# Designing a minibinder against a Bacillus thuringiensis aspartate phosphatase

The target was an aspartate phosphatase from Bacillus thuringiensis, possibly a single domain of it. The site was a helical surface mixing aromatic, aliphatic and charged side chains, which the 89-residue minibinder faced with three strands and a loop.

Target sequence: MRHVSEVTKNNPNHFKAFFVEAYEYYKINDHNYTDQLIQKGLKLSNDFNNQEFQHRFKILKALNNKVPTLTLETSISEGITYFKQEKLWECVKEYADILALKFYEENNHNKASQYFYMSNTAQKNELEKGALK

Starting binder: NEEEEEEEEEEEERLEKIKEALDEFLEKNGLEKYEVDLFLISNFDKKLVVVIFKNEKDKLHILVFPNITEDFPDKIKEKIEEIVKKENQ

Computed backbone of the complex, before any changes:
């Protein structure tokens, strides 16, 4: 897998590229390299005051560290508050889906239902946003 | 990842057709007060199909399926009938 840092040296938004690469390494369970990319991405997103990616990297860090689901919920809820304020409905859906699936697997049906509903609502909001002329 | 995006688009189109059939089923059976939605949930490890029913009182019924099968619309209709029967008790 090619290192994104070599491709993005001249791109001012390269924290987004670090996130995409970190996410791919997280998916293949390379938790040490994922953590390295997260640290770089957090520094860069902080330097650019990009709150969307500050939240995304903090959530990915929690996922990579395999924190308990209730701890993960705290981090995701902080991010979702910001994502809703900025009408980033795809982010709301993405992170609500993560919690919904984890609570569903843990048989916490009340919380799973809350996040399934949040996910559906976010998808509808995104469709209405795309339909604006 | 174009193959994953194309597969998701095909599944979403299939779910839209199923929703249209379910909306028609609800209307023909006097259940137009119910709202039905179907959508995919995927994350790093899993993909599920979720069906949400909501009546006018905002009571939610959520059904979760591992995949879409040929008898999926009939399975959903059966569950709707069970839910409605329970609510009328």
């Amino acid at each position: 897998m090619r290192h994104v840092s070599e491709v993005t040296k001249n791109n001012p938004n390269h924290f987004k590229a670090f996130f995409v690469e970190a996410y791919e390494y997280y998916k293949i369970n390379d938790h040490n390299y994922t953590d390295q990319l997260i640290q770089k991405g957090l520094k860069l997103s902080n330097d650019f005051n990009n709150q969307e990616f500050q939240h995304r990297f903090k959530i990915l860090k929690a996922l990579n560290n395999k924190v308990p689901t209730l701890t993960l919920e705290t981090s995701i809820s902080e991010g979702i508050t910001y994502f809703k304020q900025e009408k980033l409905w795809e982010c709301v859906k993405e992170y609500a889906d993560i919690l919904a699936l984890k609570f569903y697997e843990e048989n916490n049906h009340n919380k799973a239902s809350q996040y399934f509903y949040m996910s559906n609502t976010a998808q509808k909001n995104e469709l209405e946003k795309g339909a604006l002329k | 990842n174009e193959e994953e995006e194309e597969e998701e688009e095909e599944e979403e189109e299939r779910l839209e057709k199923i929703k249209e059939a379910l909306d028609e089923f609800l209307e023909k059976n006097g259940l137009e007060k119910y709202e039905v939605d179907l959508f995919l949930i995927s994350n790093f490890d899993k993909k599920l199909v979720v069906v949400i029913f909501k009546n006018e009182k905002d009571k939610l019924h959520i059904l979760v399926f591992p995949n879409i099968t040929e008898d999926f619309p009939d399975k959903i209709k059966e569950k709707i009938e069970e839910i409605v029967k329970k609510e009328n008790q």

All structures and outcomes here were computed, and no affinity was measured. Each swap was made in the binder, on the best design so far.

## 1. V50H

V50, in strand 2, packed against the target's F116. Per the run, V50H appeared to compromise predicted binding. The model could not place this variant confidently. A larger, polar ring probably suited the hydrophobic contact less well than compact valine.

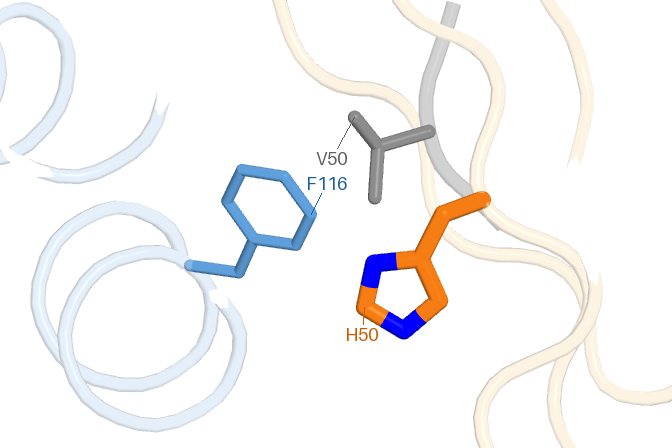
V50H beside the target's F116, with the old side chain gray, the new one orange and target residues blue. Each close-up shows one of several predicted models, with close polar atoms joined by dashes; only those that persist from model to model count as bonds in the text.

## 2. F44M

The loop residue F44 lay against the target's Y23, Y26 and K27. Judged against the best design so far, F44M conferred no real change in predicted binding. Methionine only grazed Y23, so the ring's contacts may have added little at this stage. F44 stayed.

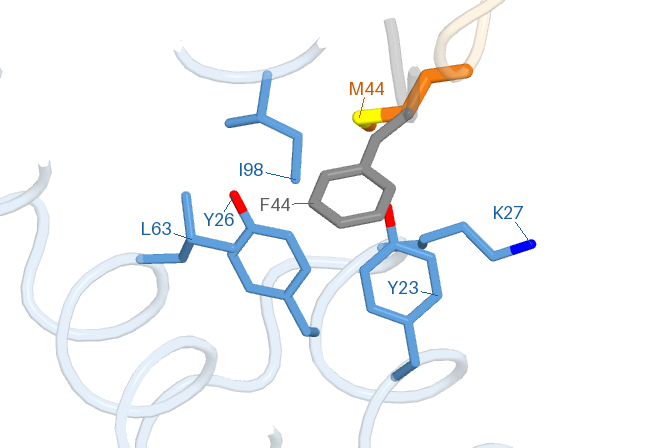
F44M with the target's Y23, Y26, K27, L63 and I98.

## 3. F44Y

This swap added a hydroxyl to the same ring beside the target's Y23, Y26 and K27. The binder with F44Y was expected to bind about as avidly as the best design so far. Its pose was uncertain, leaving the hydroxyl's role unknown, and F44 was again retained.

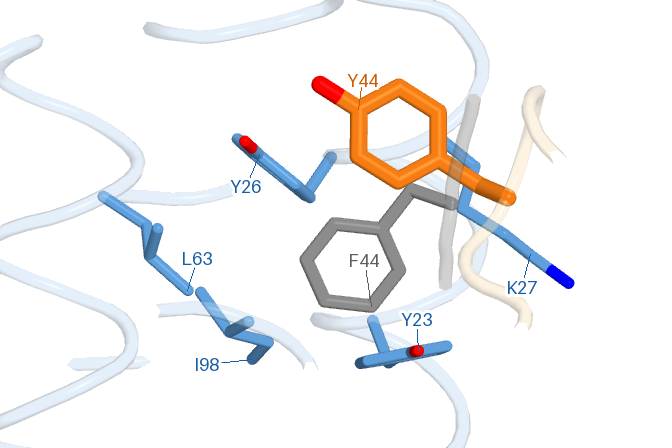
F44Y laid onto the earlier design's pose, near the target's Y23, Y26 and K27.

## 4. I41N

I41, in strand 1, rested on the target's D97, L101 and F116. In the prediction, I41N appeared to weaken binding. No reliable pose emerged. Asparagine likely put a polar amide where leucine and phenylalanine favored a hydrocarbon partner.

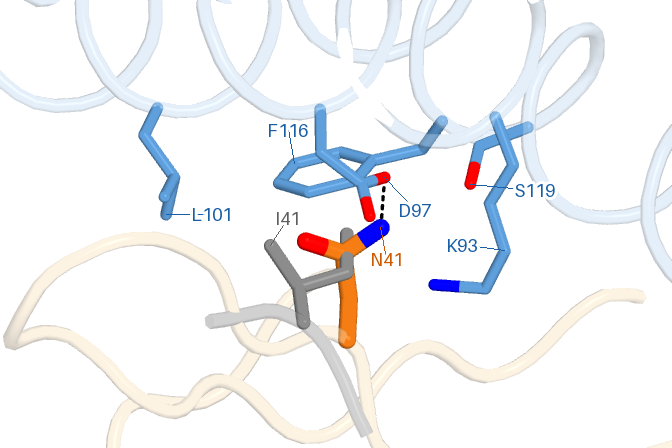
I41N among the target's K93, D97, L101, F116 and S119.

## 5. V64M

V64, in strand 3, touched the target's Y104 and F116. Against the best design so far, V64M conferred diminished predicted binding. The complex could not be modelled with confidence, but methionine may have been too long for the space beside these rings.

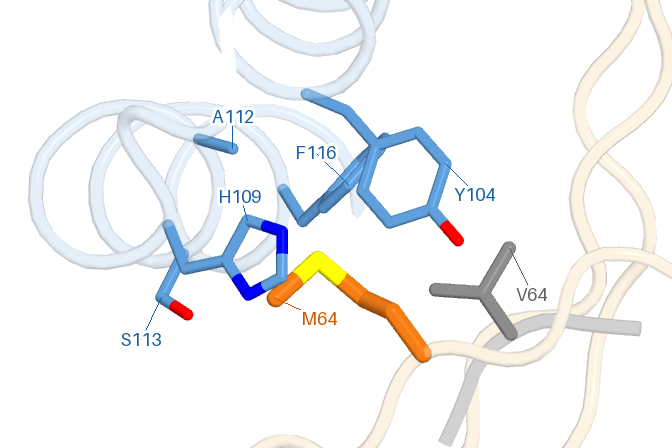
V64M with the target's Y104, H109, A112, S113 and F116.

## 6. L63M

The binder's L63, also in strand 3, had no steady contact with the target. With L63M, the binder was predicted to bind far more avidly, and this became the best design so far.

M63 made no lasting target contact either. Elsewhere, the binder's K46 gained packing on the target's L101, while F44 lost the target's Y23. These shifts did not clearly explain the gain. Flexible methionine may have changed the binder's internal packing and so how its strands met the target.

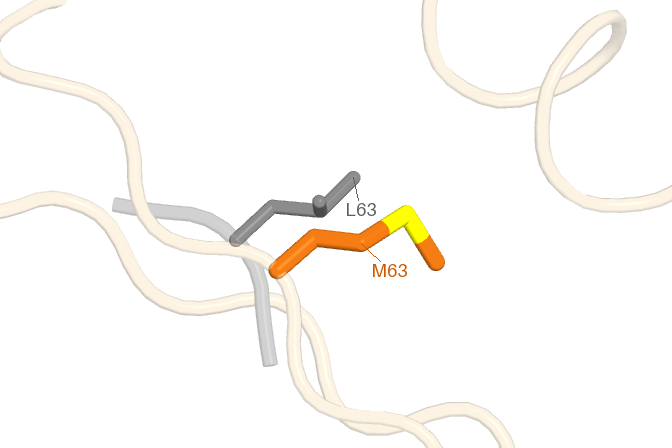
L63M in the binder, with no target residue near enough to draw.

## 7. L40A

L40, in strand 1, hydrogen-bonded through its backbone to the target's K93. Per the run, L40A appeared to compromise predicted binding severely. No dependable pose was found. Alanine has the same backbone groups, so the leucine side chain perhaps mattered by supporting the strand from within the binder.

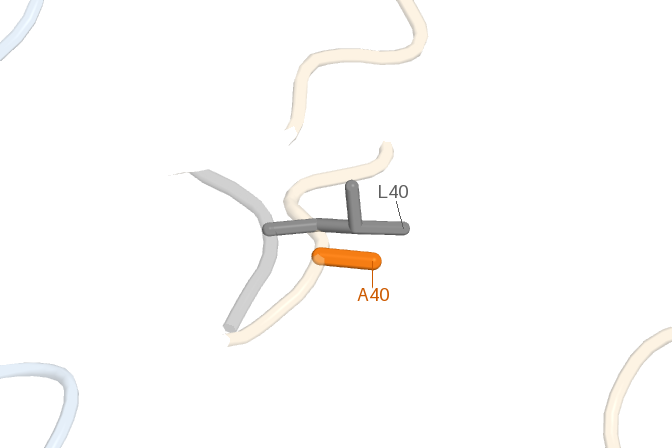
L40A in the binder, with no target residue within drawing range.

## 8. V50L

This swap lengthened V50, which sat on the target's F116, while keeping it hydrophobic. Compared with the best design so far, V50L conferred greatly diminished predicted binding. The pose was unresolved. Histidine and leucine are both larger than valine and lack its strand-favoring beta branch, so shape probably mattered here.

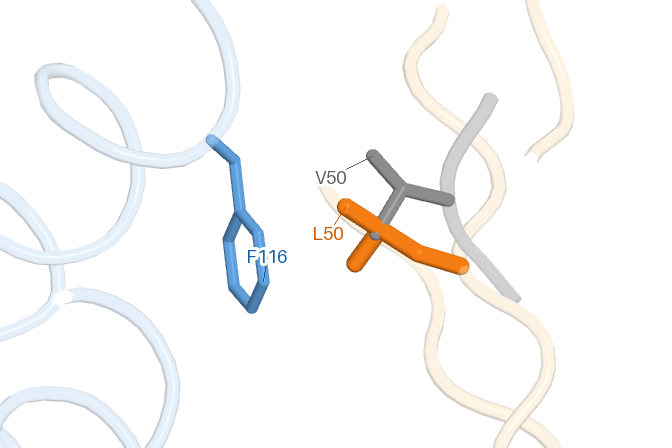
V50L next to the target's F116.

## 9. F39Y

F39, in strand 1, packed against the target's F116 and N120. The binder with F39Y was expected to bind much less avidly than the best design so far. The model settled on no clear pose. The added hydroxyl may have crowded a close fit or been buried without a partner.

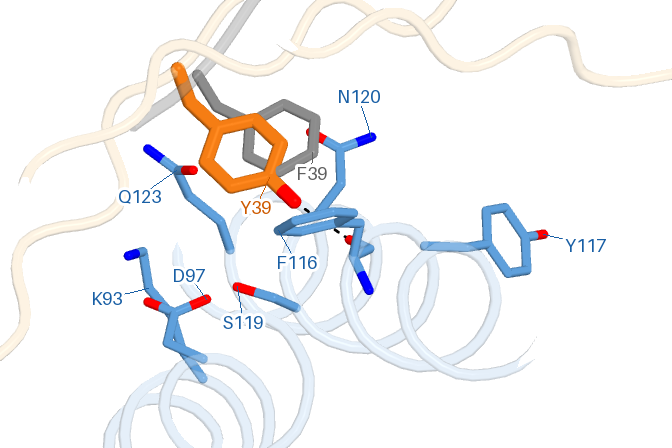
F39Y amid target residues including K93, D97, F116, S119 and N120.

## 10. F39M

Here a flexible chain replaced the same ring against the target's F116 and N120. In the model, F39M appeared to reduce binding.

M39 kept those partners and reached the target's S119, but the binder lost L40's backbone bond to K93 and K46's packing on L101. Together with the tyrosine result, this suggested a preference for a flat, fully nonpolar ring.

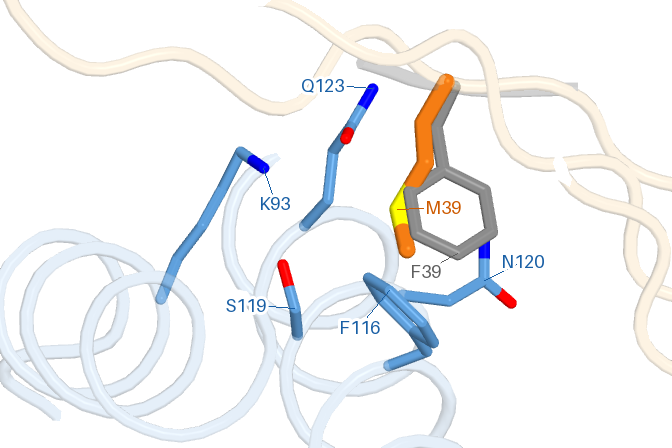
F39M with the target's K93, F116, S119, N120 and Q123.

## 11. K46H

K46, in strand 2, packed on the target's L101 and formed a salt bridge with its E105. Judged against the best design so far, K46H conferred much poorer predicted binding. Its placement was uncertain. Histidine, shorter and mostly uncharged, probably could not replace lysine's salt bridge.

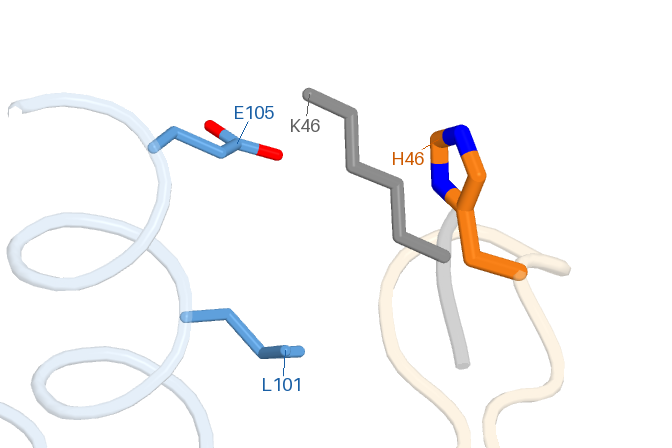
K46H beside the target's L101 and E105.

## 12. S42N

S42, in strand 1, only brushed the target's D97 and L101. The S42N binder was predicted to bind far less avidly than the best design so far.

N42 held no steady target contact. The binder's F44 gained the target's I98 but lost K27, while K46 lost L101 and L48 lost Y104. The bulkier side chain may have displaced the neighboring loop and strand.

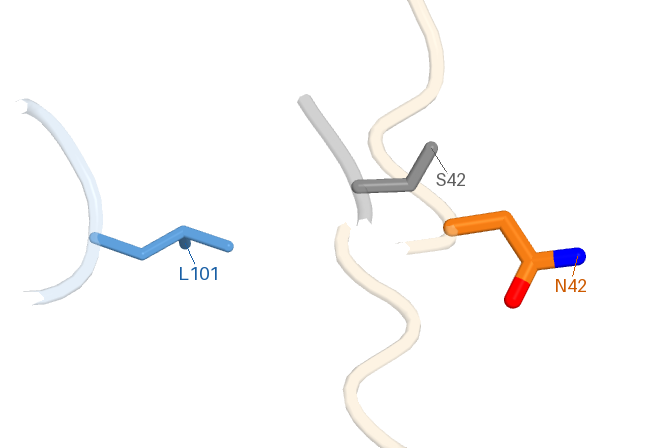
S42N near the target's L101.

## 13. D37E

D37, in strand 1, made a hydrogen bond to the target's N120 and a salt bridge with its K124. Per the run, D37E appeared to cut predicted binding sharply.

E37 kept the salt bridge but not the hydrogen bond. The binder's I52, L60 and I62 gained packing, while its L40, K46 and L48 lost contacts with K93, L101 and Y104, respectively. One extra methylene probably altered how the sheet sat, despite the unchanged charge.

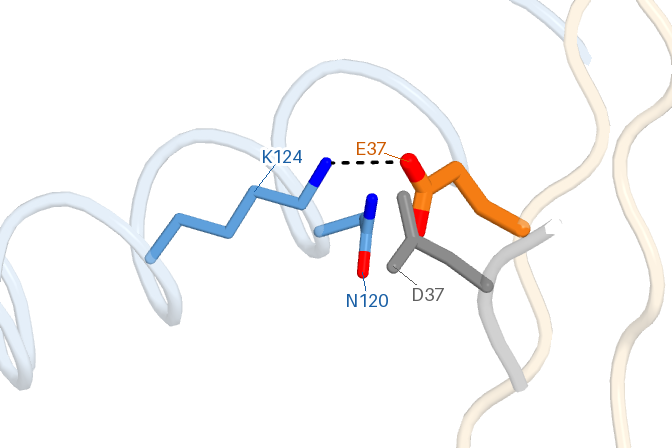
D37E with the target's N120 and K124.

## 14. F44L

By now, F44 lay against the target's Y26 and K27. Relative to the best design so far, F44L conferred greatly diminished predicted binding.

L44 touched the same residues, and the binder's E35 gained a salt bridge with the target's K124, so the contacts did not explain the drop. Methionine and tyrosine had been neutral, but were tested before L63M.

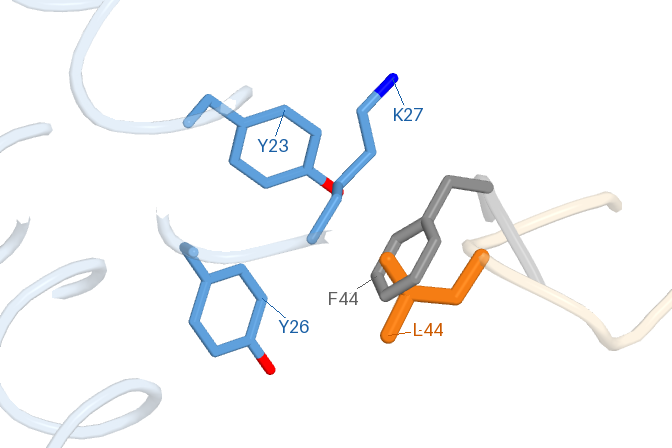
F44L beside the target's Y23, Y26 and K27.

## 15. K46F

This swap put an uncharged ring in place of K46, the partner of the target's L101 and E105. The binder with K46F was expected to bind much less avidly than the best design so far.

F46 still packed on L101, but the salt bridge was gone and the pose shifted. The binder's D37 and F39 picked up the target's Y117, and S42's backbone bonded to K93. Meanwhile, D37 lost K124, L40 lost K93 and I41 lost L101. As with histidine, the missing positive charge was a likely cause.

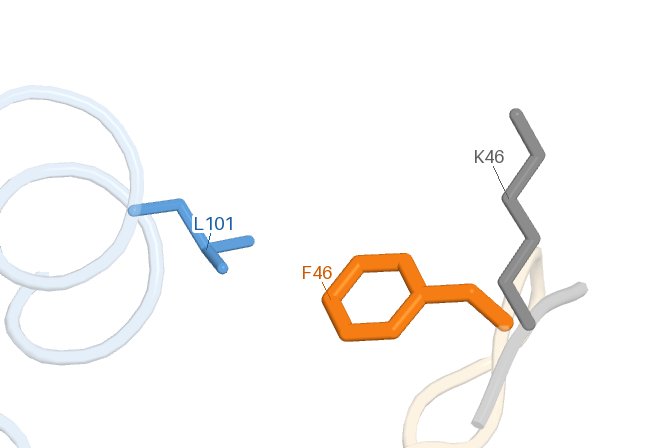
K46F near the target's L101, with the old binder laid onto the new pose.

## 16. I62F

I62, in strand 3, packed against the target's S113. In the prediction, I62F appeared to boost binding greatly, and it was kept.

F62 touched both S113 and F116. The binder's I41 also gained the target's A100, and N43 traded packing on L101 for a hydrogen bond to Y23. The larger ring probably filled space beside F116, extending the hydrophobic cluster.

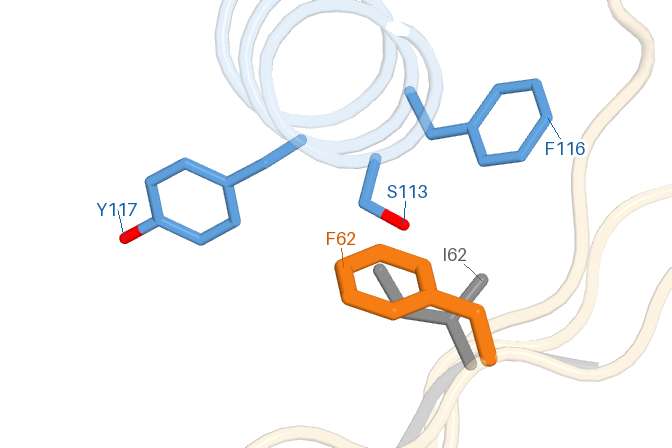
I62F with the target's S113, F116 and Y117.

## What the target wants from a binder

The best design overall carried L63M and I62F. It was predicted to bind far better than the start, with a confidently modelled interface.

Final binder: NEEEEEEEEEEEERLEKIKEALDEFLEKNGLEKYEVDLFLISNFDKKLVVVIFKNEKDKLHFMVFPNITEDFPDKIKEKIEEIVKKENQ

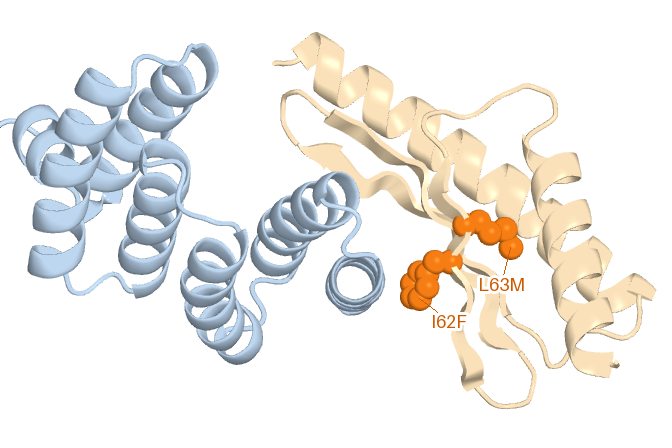
The final complex, with the target pale blue, the binder pale orange and the side chains changed by L63M and I62F as orange spheres.

The predictions favored a closely fitted hydrophobic cluster around the target's F116: phenylalanine at binder positions 39 and 62, isoleucine at 41, and compact valine at 50 and 64. The binder's L48 extended this surface over the target's L101 and Y104, and I52 and L60 covered Y117, although these three were never varied.

Around that cluster, the models favored a short acid at binder position 37 for the target's K124, and lysine at 46 for its L101 and E105. They also preferred small serine at 42, whose backbone bonded to D97 in the final design, and leucine at 40, whose backbone bonded to K93. Methionine at 63 seemed to help indirectly, and phenylalanine remained a reasonable choice at 44, against Y26 and K27.

The predictions argued against added polarity at 39 or 41, losing the ring at 39, larger side chains at 42, 50 or 64, alanine at 40, leucine at 44 and uncharged rings at 46. Even conservative swaps such as D37E and V50L were costly in the models, suggesting that side-chain length and shape mattered alongside chemistry.